Scientist: The target is an XRE family transcriptional regulator from Burkholderiales: MAKRASYRDHHRMQRVSGKRDDAGHLAAIGATVRARRLEFGVSQEALALLTGIDRSHMGRIERGQRNLTILNLIRIADALNISPSKLLKSSGL

The starting nanobody is: QVQLVESGGGLVQAGGSLRLSCAASGFTSGITPIGWYRQAPGKQRELVAAIYGRGRIDYADFVKGRFTISRGNAKNTVYLQMNSLSVEDTAVYYCATFLKNSRTGKNELYWGQGTQVTVSS

Predicted structure:
């Protein structure tokens, strides 16, 4: 019954974490990474190779579908010649 | 003319050391990010170590403190000091950096010719 408690929530949204910034943060970071990479002119594959991050993970990071580590964020920012703080700021953080 | 030239490879016994050099010339911008990569027969090319434009250095997990990447006093040279080498370190070692493709305006990862490192047991 608790699960139903909140048909609105799920549902219910409410208690639901759906409004949480977590999902929005990963999407914003991913979009910022993609935008910066495209501005820089390199492919996802080249960026993955340079950073040592798995190519499939790189794609998921850009789509906001992977909770990247702070270390991977720093690797990506460094490879794209932008400070990690500026990358986060551009992501609304 | 743009060039990346690796040197310092050779044959060394396990436990030994080698120092690789990468000399860059002809680049109109800084040579960062710049890194060392290796490719063993039958394997994909993999990152060994990199220096990024903000000065941070990164190493692949397999390095485990054995290698050190550094810049020389001249800003266009990068080194890889390799200690405690094992047979598994046998590979062609390449340096690479981004180079803007003048036709497309996009940056591409540009590679040197490579230097062979062979570690014998």
């Amino acid at each position: 019954m608790a699960k139903r408690a909140s048909y609105r929530d799920h549902h219910r949204m409410q208690r639901v974490s759906g409004k949480r910034d977590d999902a929005g943060h990963l999407a914003a970071i991913g979009a910022t990474v993609r935008a910066r990479r495209l501005e820089f002119g390199v492919s996802q594959e080249a960026l993955a190779l340079l950073t040592g991050i798995d190519r499939s993970h790189m794609g998921r990071i850009e789509r906001g579908q992977r909770n990247l580590t702070i270390l991977n964020l720093i690797r990506i920012a460094d490879a794209l010649n932008i400070s990690p703080s500026k990358l986060l700021k551009s992501s609304g953080l | 003319q743009v060039q990346l030239v690796e040197s310092g490879g050779g044959l060394v016994q396990a436990g030994g050391s080698l120092r690789l050099s990468c000399a860059a010339s002809g680049f109109t911008s800084g040579i960062t990010p710049i890194g060392w990569y290796r490719q063993a027969p039958g394997k994909q090319r993999e990152l060994v170590a990199a220096i990024y434009g903000r000065g941070r250095i990164d190493y692949a997990d397999f390095v485990k403190g054995r290698f050190t990447i550094s810049r020389g006093n001249a800003k266009n040279t990068v080194y890889l000091q390799m200690n405690s080498l094992s047979v598994e370190d046998t590979a062609v070692y390449y340096c690479a950096t981004f180079l803007k493709n003048s036709r497309t305006g996009k940056n591409e990862l540009y590679w040197g010719q490579g230097t062979q490192v062979t570690v014998s047991s």

Numbering runs sequentially along each chain, with no antibody scheme. Where do they meet?

Colleague: On a mostly helical target surface that includes hydrophobic Phe40, Val42, Leu49 and Leu50, and charged Arg75 and Asp78. The nanobody's CDR3 and framework cover the hydrophobic part, while CDR2 faces the charges. All structures and effects on binding here are computed, with no assay behind them.

Scientist: What about a nanobody candidate with arginine in place of Pro33, serine in place of Lys106 and isoleucine in place of Asn107?

Colleague: It is predicted to be damaging, so the start remains the reference, our best so far. The original residues touch the target's Leu50 and Ala79, Gly41, and Phe40, respectively. The candidate has no reliable pose to show what goes missing.

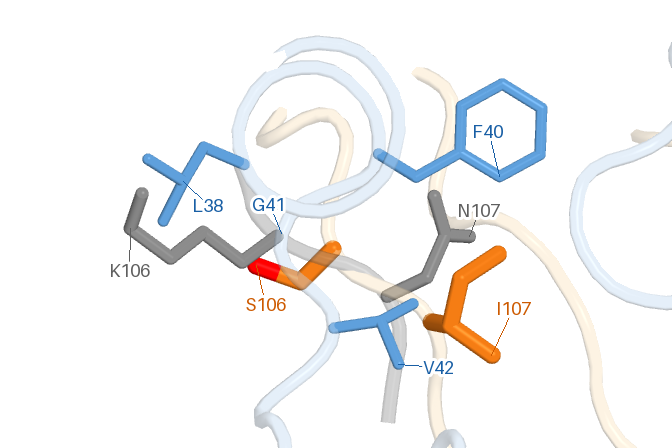
Isoleucine in place of Asn107 and serine in place of Lys106 near target Phe40 and Gly41, with old side chains gray, new ones orange and target residues blue. The close-ups each come from a single predicted structure, whose polar contacts are dashed; a bond that most other predictions lack is treated as absent in the text.

Scientist: And tyrosine in place of Pro33, leucine in place of Arg54 and isoleucine in place of Phe98?

Colleague: The prediction is damaging. Losing Phe98's ring may weaken packing against target Phe40, Val42 and Leu50, but the pose is uncertain and no mutation is isolated.

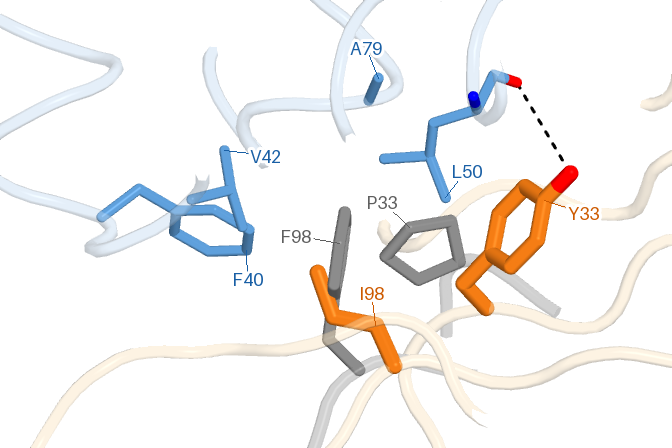
Isoleucine in place of Phe98 and tyrosine in place of Pro33, with target Phe40, Leu50 and Ala79.

Scientist: Lysine in place of Arg54, serine in place of Arg56 and arginine in place of Lys106?

Colleague: That too is predicted to be damaging. Arg56 lies against target Ile74 and forms a salt bridge with Asp78. Serine cannot form that bridge, but without a dependable pose the cause stays open.

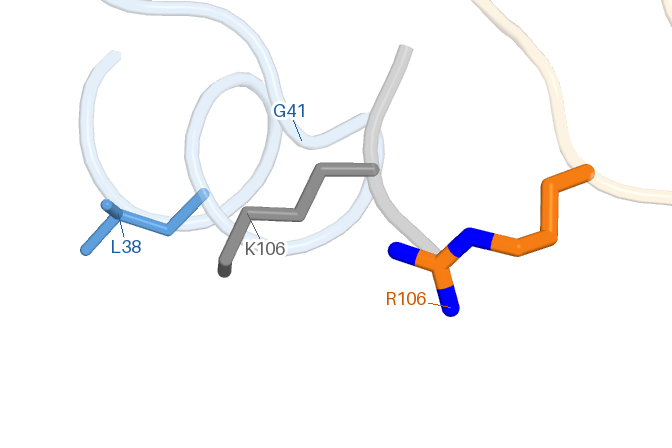
Arginine in place of Lys106, overlaid on the reference pose near target Leu38 and Gly41.

Scientist: How about glycine in place of Arg56, asparagine in place of Asp58 and histidine in place of Asn107?

Colleague: This is predicted to be strongly advantageous and becomes the reference. Gly56 gives up the salt bridge to target Asp78. Asn58 trades a salt bridge with target Arg75 for hydrogen bonds to that residue and the Thr51 backbone. His107 still engages target Phe40, adding Val42 packing and a backbone hydrogen bond with Gly41.

The binder's Tyr37 and Tyr52 also gain hydrogen bonds to the target backbone at Leu49 and Leu50, while its Pro33 loses packing. The interface may settle into a better fit, though the mutations share the credit.

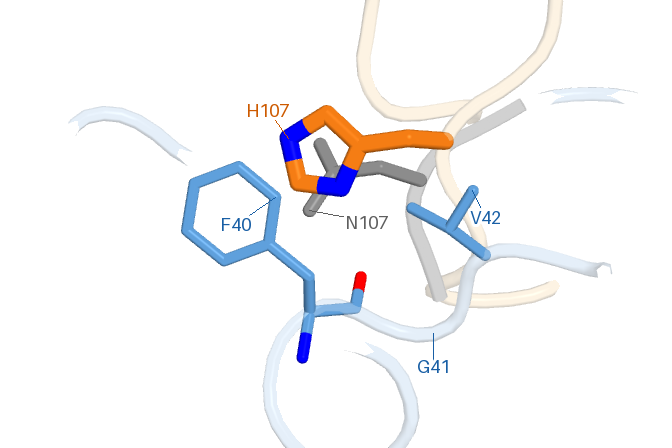
Histidine in place of Asn107, with target Phe40, Gly41 and Val42.

Scientist: From there, glutamate in place of Arg54, arginine in place of Lys106 and isoleucine in place of Leu109?

Colleague: Together they are predicted to be damaging. Arg54 spans target Asn81, Ile82 and Ser83, whereas glutamate reaches only Asn81. Arg106 merely grazes target Gly41, and Ile109 keeps the contact with target Leu49. Reduced packing is a plausible cause.

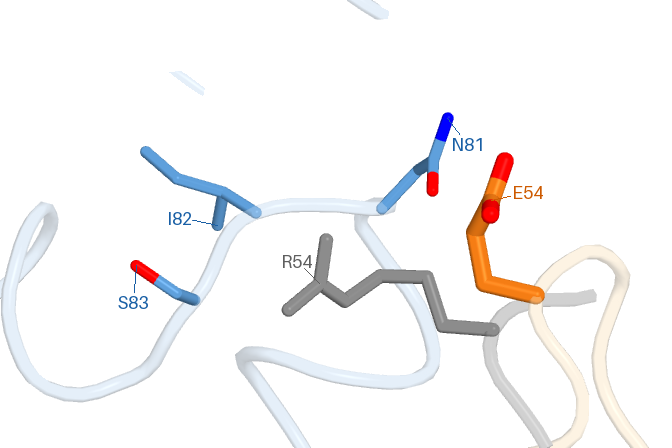
Glutamate in place of Arg54, with target Asn81, Ile82 and Ser83.

Scientist: Just isoleucine in place of Thr32?

Colleague: It is predicted to be tolerated, with essentially no change, so the reference stays. Neither side chain at this CDR1 position touches the target consistently, although some contacts shift elsewhere.

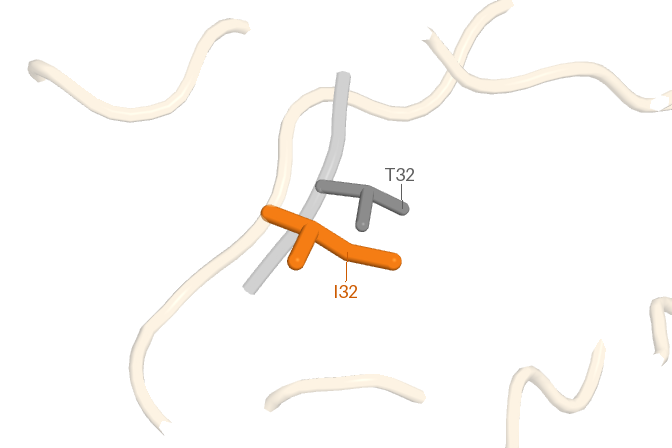
Isoleucine in place of Thr32, with no target residue close enough to draw.

Scientist: What does tryptophan in place of Leu109 do?

Colleague: The mutation is predicted to be advantageous and is carried forward. Leucine at this CDR3 position rests on target Leu49, while the broad indole covers Ala46, Leu49 and Leu50. The binder's Trp111 also picks up Leu49. Added hydrophobic contact may outweigh the hydrogen bonds lost at binder Tyr37 and His107.

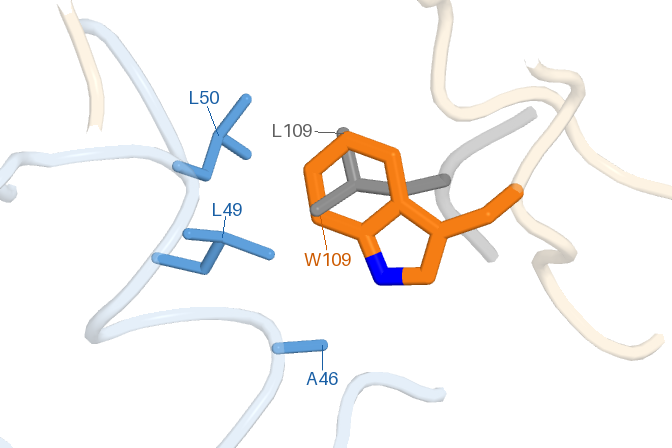
Tryptophan in place of Leu109, with target Ala46, Leu49 and Leu50.

Scientist: Glutamine in place of Tyr52, threonine in place of Arg54 and tyrosine in place of Asn58?

Colleague: Severely damaging, by prediction. These mutations replace CDR2's main contacts, including the side chains bonded to the target backbone at Leu50 and Thr51. No trustworthy pose emerges to separate their effects.

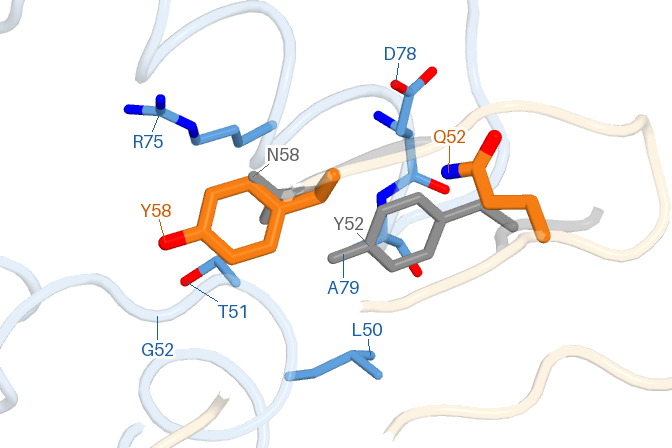
Glutamine in place of Tyr52 and tyrosine in place of Asn58, overlaid on the reference pose near target Leu50, Thr51 and Arg75.

Scientist: Phenylalanine in place of Ser29, arginine in place of Asn58 and leucine in place of Phe98?

Colleague: This candidate is predicted to be tolerated, about level with the reference, which stays. Position 29 makes no lasting contact. Arg58 keeps the hydrogen bond to target Thr51 despite bringing positive charge beside Arg75. Leu98 holds target Val42 but loses Ala46, while binder Lys106 gains target Gly41. Gains and losses may cancel.

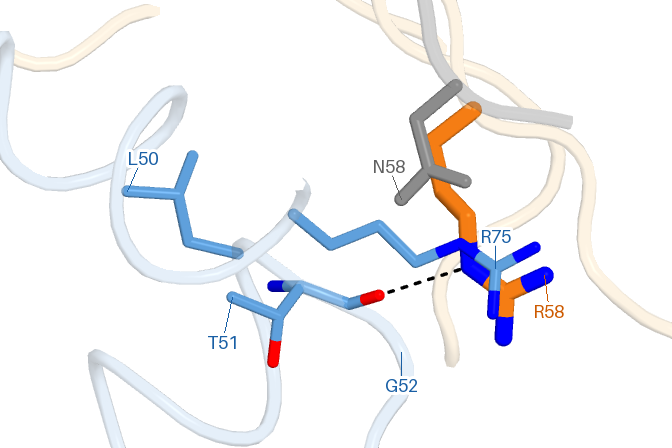
Arginine in place of Asn58, with target Thr51 and Arg75.

Scientist: And proline in place of Phe98 alone?

Colleague: That is predicted to be severely damaging. Contact with target Val42 and Ala46 gives way to Leu50 only. Proline probably underfills this hydrophobic patch and may distort the base of CDR3.

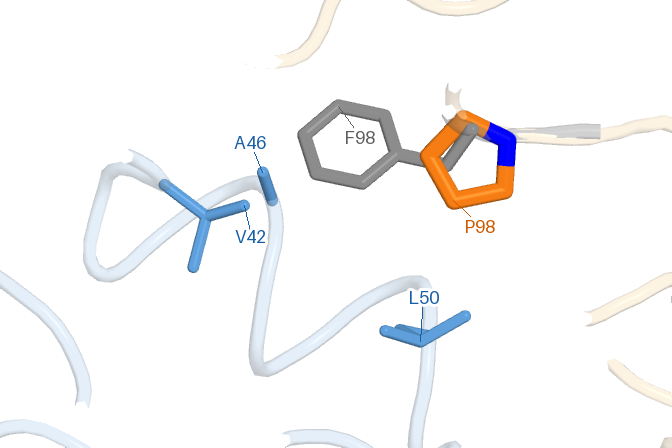
Proline in place of Phe98, with target Val42, Ala46 and Leu50.

Scientist: Leucine in place of Arg54?

Colleague: The predicted effect is damaging. Leucine retains target Asn81 and Ile82 but misses Ser83, and binder Trp109 slips off target Ala46. Arginine's length and polar tip seem better suited to this largely polar loop.

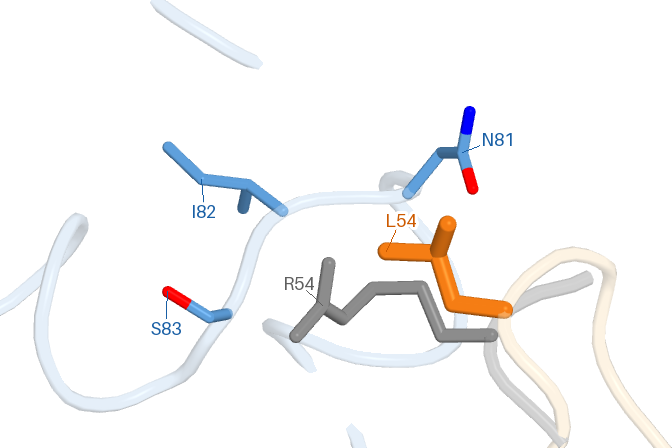
Leucine in place of Arg54, with target Asn81, Ile82 and Ser83.

Scientist: Histidine in place of Tyr52, asparagine in place of Gly53 and glutamine in place of Trp109?

Colleague: The combination is predicted to be highly damaging. It replaces two aromatics that lie against target Leu50 and adds a side chain near Asn81. Lost packing or crowding could matter, but the candidate cannot be placed reliably.

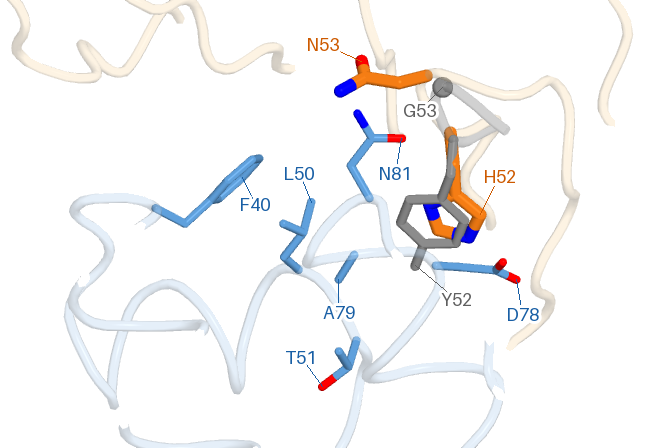
Histidine in place of Tyr52 and asparagine in place of Gly53, overlaid on the reference pose near target Leu50, Asp78 and Asn81.

Scientist: What about lysine in place of Pro33, asparagine in place of Tyr52 and tyrosine in place of Phe98?

Colleague: It is predicted to be strongly damaging. Lys33 gains a salt bridge and Asn52 a hydrogen bond, both to target Asp78, while Tyr98 adds target Leu50. However, Tyr52's packing and backbone bond disappear, and binder Arg54 leaves the target loop. The new polar contacts apparently cannot compensate.

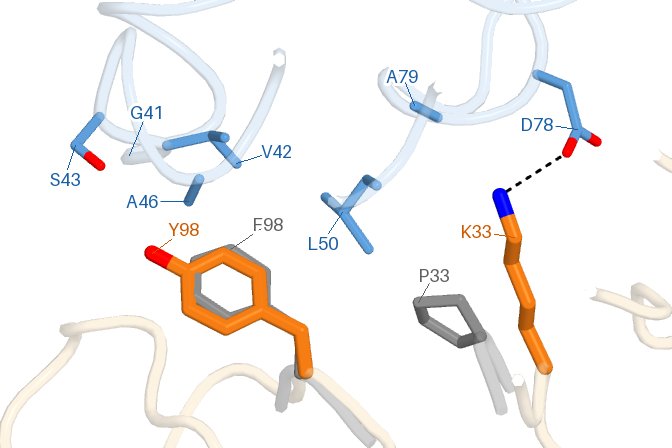
Tyrosine in place of Phe98 and lysine in place of Pro33, with target Val42, Leu50 and Asp78.

Scientist: Glutamine in place of Asn58, methionine in place of Phe98 and isoleucine in place of His107?

Colleague: The prediction is severely damaging. Gln58 preserves asparagine's contacts, Met98 exchanges target Ala46 for Leu50, and Ile107 keeps its packing but loses the hydrogen bond to target Phe40. Such modest changes don't readily explain so large an effect.

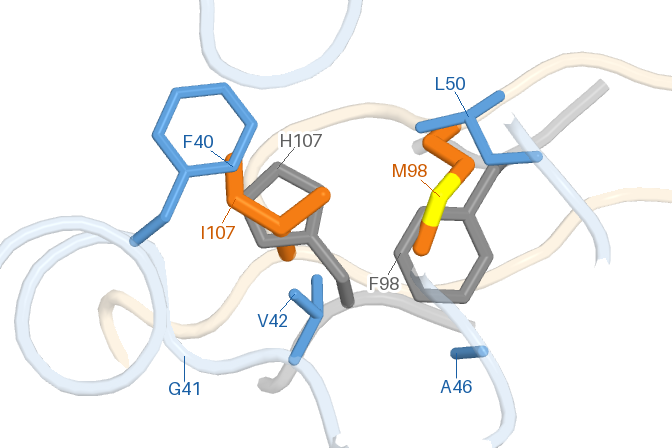
Isoleucine in place of His107 and methionine in place of Phe98, with target Phe40, Val42 and Leu50.

Scientist: Valine in place of Tyr52, by itself?

Colleague: It is predicted to be damaging. Tyrosine contacts target Leu50, Asp78 and Ala79 and bonds to the Leu50 backbone, whereas valine touches only Asp78. Binder Asn58 also loses its hydrogen bonds to target Thr51 and Arg75. Although CDR2 forms other polar contacts, tyrosine's reach and hydroxyl appear to serve better.

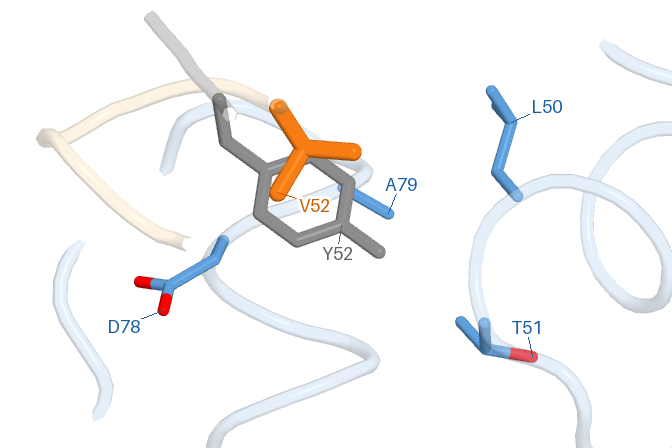
Valine in place of Tyr52, with target Leu50, Asp78 and Ala79.

Scientist: Leucine in place of Tyr52, glutamine in place of Tyr59 and serine in place of His107?

Colleague: These are predicted to be highly damaging. Tyr59 only brushes target Arg75, but the other two residues bond to the target backbone at Leu50 and Phe40. Their loss may matter, though the new pose is too uncertain to tell.

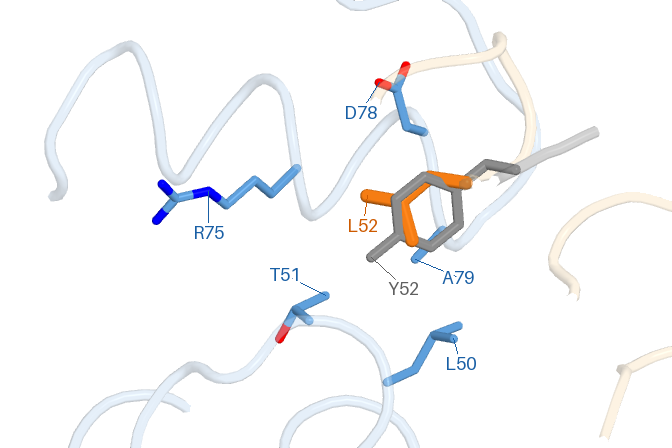
Leucine in place of Tyr52, with target Leu50, Asp78 and Ala79.

Scientist: Methionine in place of Pro33, arginine in place of Lys100 and leucine in place of Trp109?

Colleague: This set is predicted to be advantageous and becomes the reference. Met33, like proline, only skims target Leu50, position 100 has no stable contact, and Leu109 keeps just target Leu50. Those contacts don't explain the gain, which may be indirect: binder Tyr37 regains its hydrogen bond to target Leu49, and binder Phe98 and Lys106 pick up target Phe40 and Gly41, respectively.

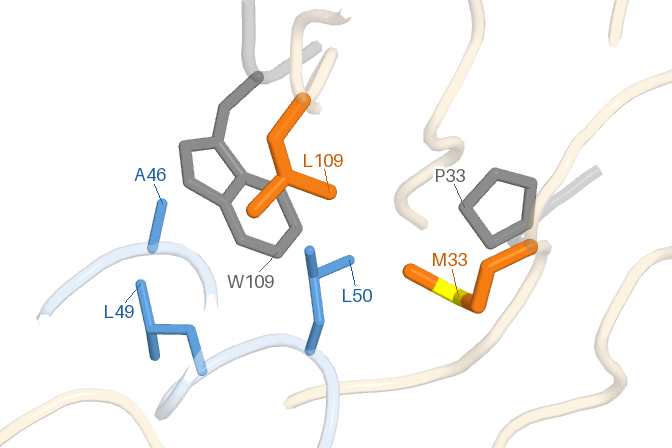
Leucine in place of Trp109 and methionine in place of Pro33, with target Ala46, Leu49 and Leu50.

Scientist: Leucine in place of Tyr52, glycine in place of Arg54 and methionine in place of Phe98?

Colleague: A strongly damaging effect is predicted. Leu52 loses target Ala79 and the Leu50 hydrogen bond, Gly54 lets go of the target loop, and Met98 shifts from target Phe40 and Val42 toward Ala46. Several anchors seem to weaken together.

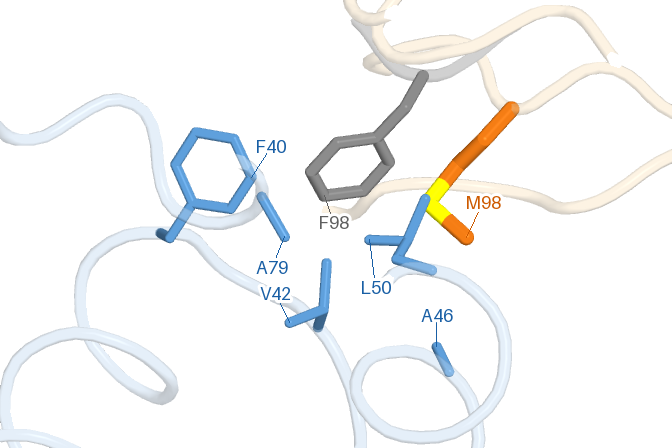
Methionine in place of Phe98, with target Phe40, Val42, Ala46 and Leu50.

Scientist: Tyrosine in place of Gly56, glutamine in place of Asn58 and tryptophan in place of Phe98?

Colleague: That is predicted to be severely damaging. Each adds bulk, near the target's Asp78, Arg75 and hydrophobic patch, respectively. Crowding is possible, but there is no credible pose to confirm it.

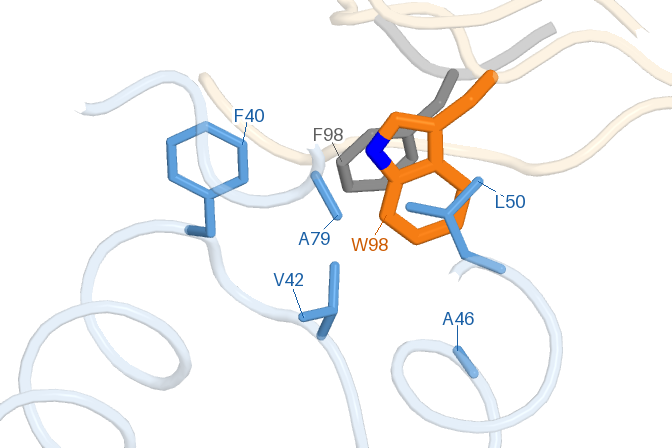
Tryptophan in place of Phe98, with target Phe40, Val42 and Leu50.

Scientist: Which candidate ranks highest overall?

Colleague: The one carrying Met33, Gly56, Asn58, Arg100 and His107, with position 109 back to leucine. Its modelled interface is confident, and the combination is predicted to be strongly advantageous over the start: QVQLVESGGGLVQAGGSLRLSCAASGFTSGITMIGWYRQAPGKQRELVAAIYGRGGINYADFVKGRFTISRGNAKNTVYLQMNSLSVEDTAVYYCATFLRNSRTGKHELYWGQGTQVTVSS

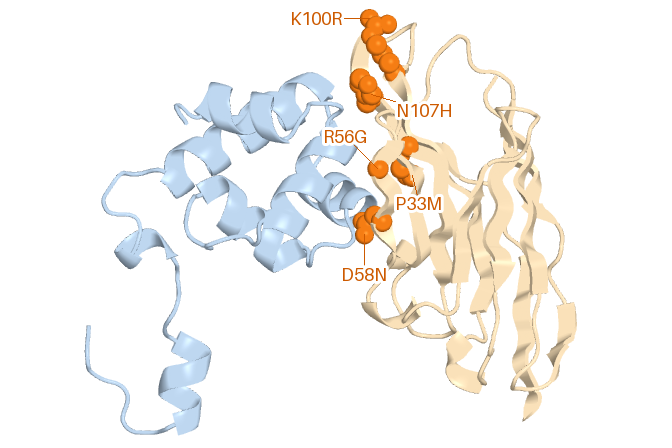
The whole final complex, with the target pale blue, the binder pale orange and side chains that differ from the start as orange spheres.

Scientist: So what does this target want from a binder?

Colleague: The predictions favor hydrophobic packing combined with hydrogen bonds to the target backbone. In CDR2, they favor Tyr52 for reaching the target's Leu50 backbone, Asp78 and Ala79, and long, polar Arg54 along target residues 81 to 83. In CDR3, they favor Phe98 against target Phe40, Val42 and Leu50, although leucine is tolerated in one combination. Single mutations support all three positions.

Support for Asn58 beside target Thr51 and Arg75, His107 beside target Phe40, and a small residue at binder position 56 comes only from combinations. Position 109 accommodates hydrophobic leucine or tryptophan, depending on context. Framework Tyr37 and Trp111 cover target Leu49, and framework Leu47 meets target Gly52.

The predictions argue against proline at binder position 98, shorter side chains at 52 or 54, and adding salt bridges at the expense of packing and backbone hydrogen bonds.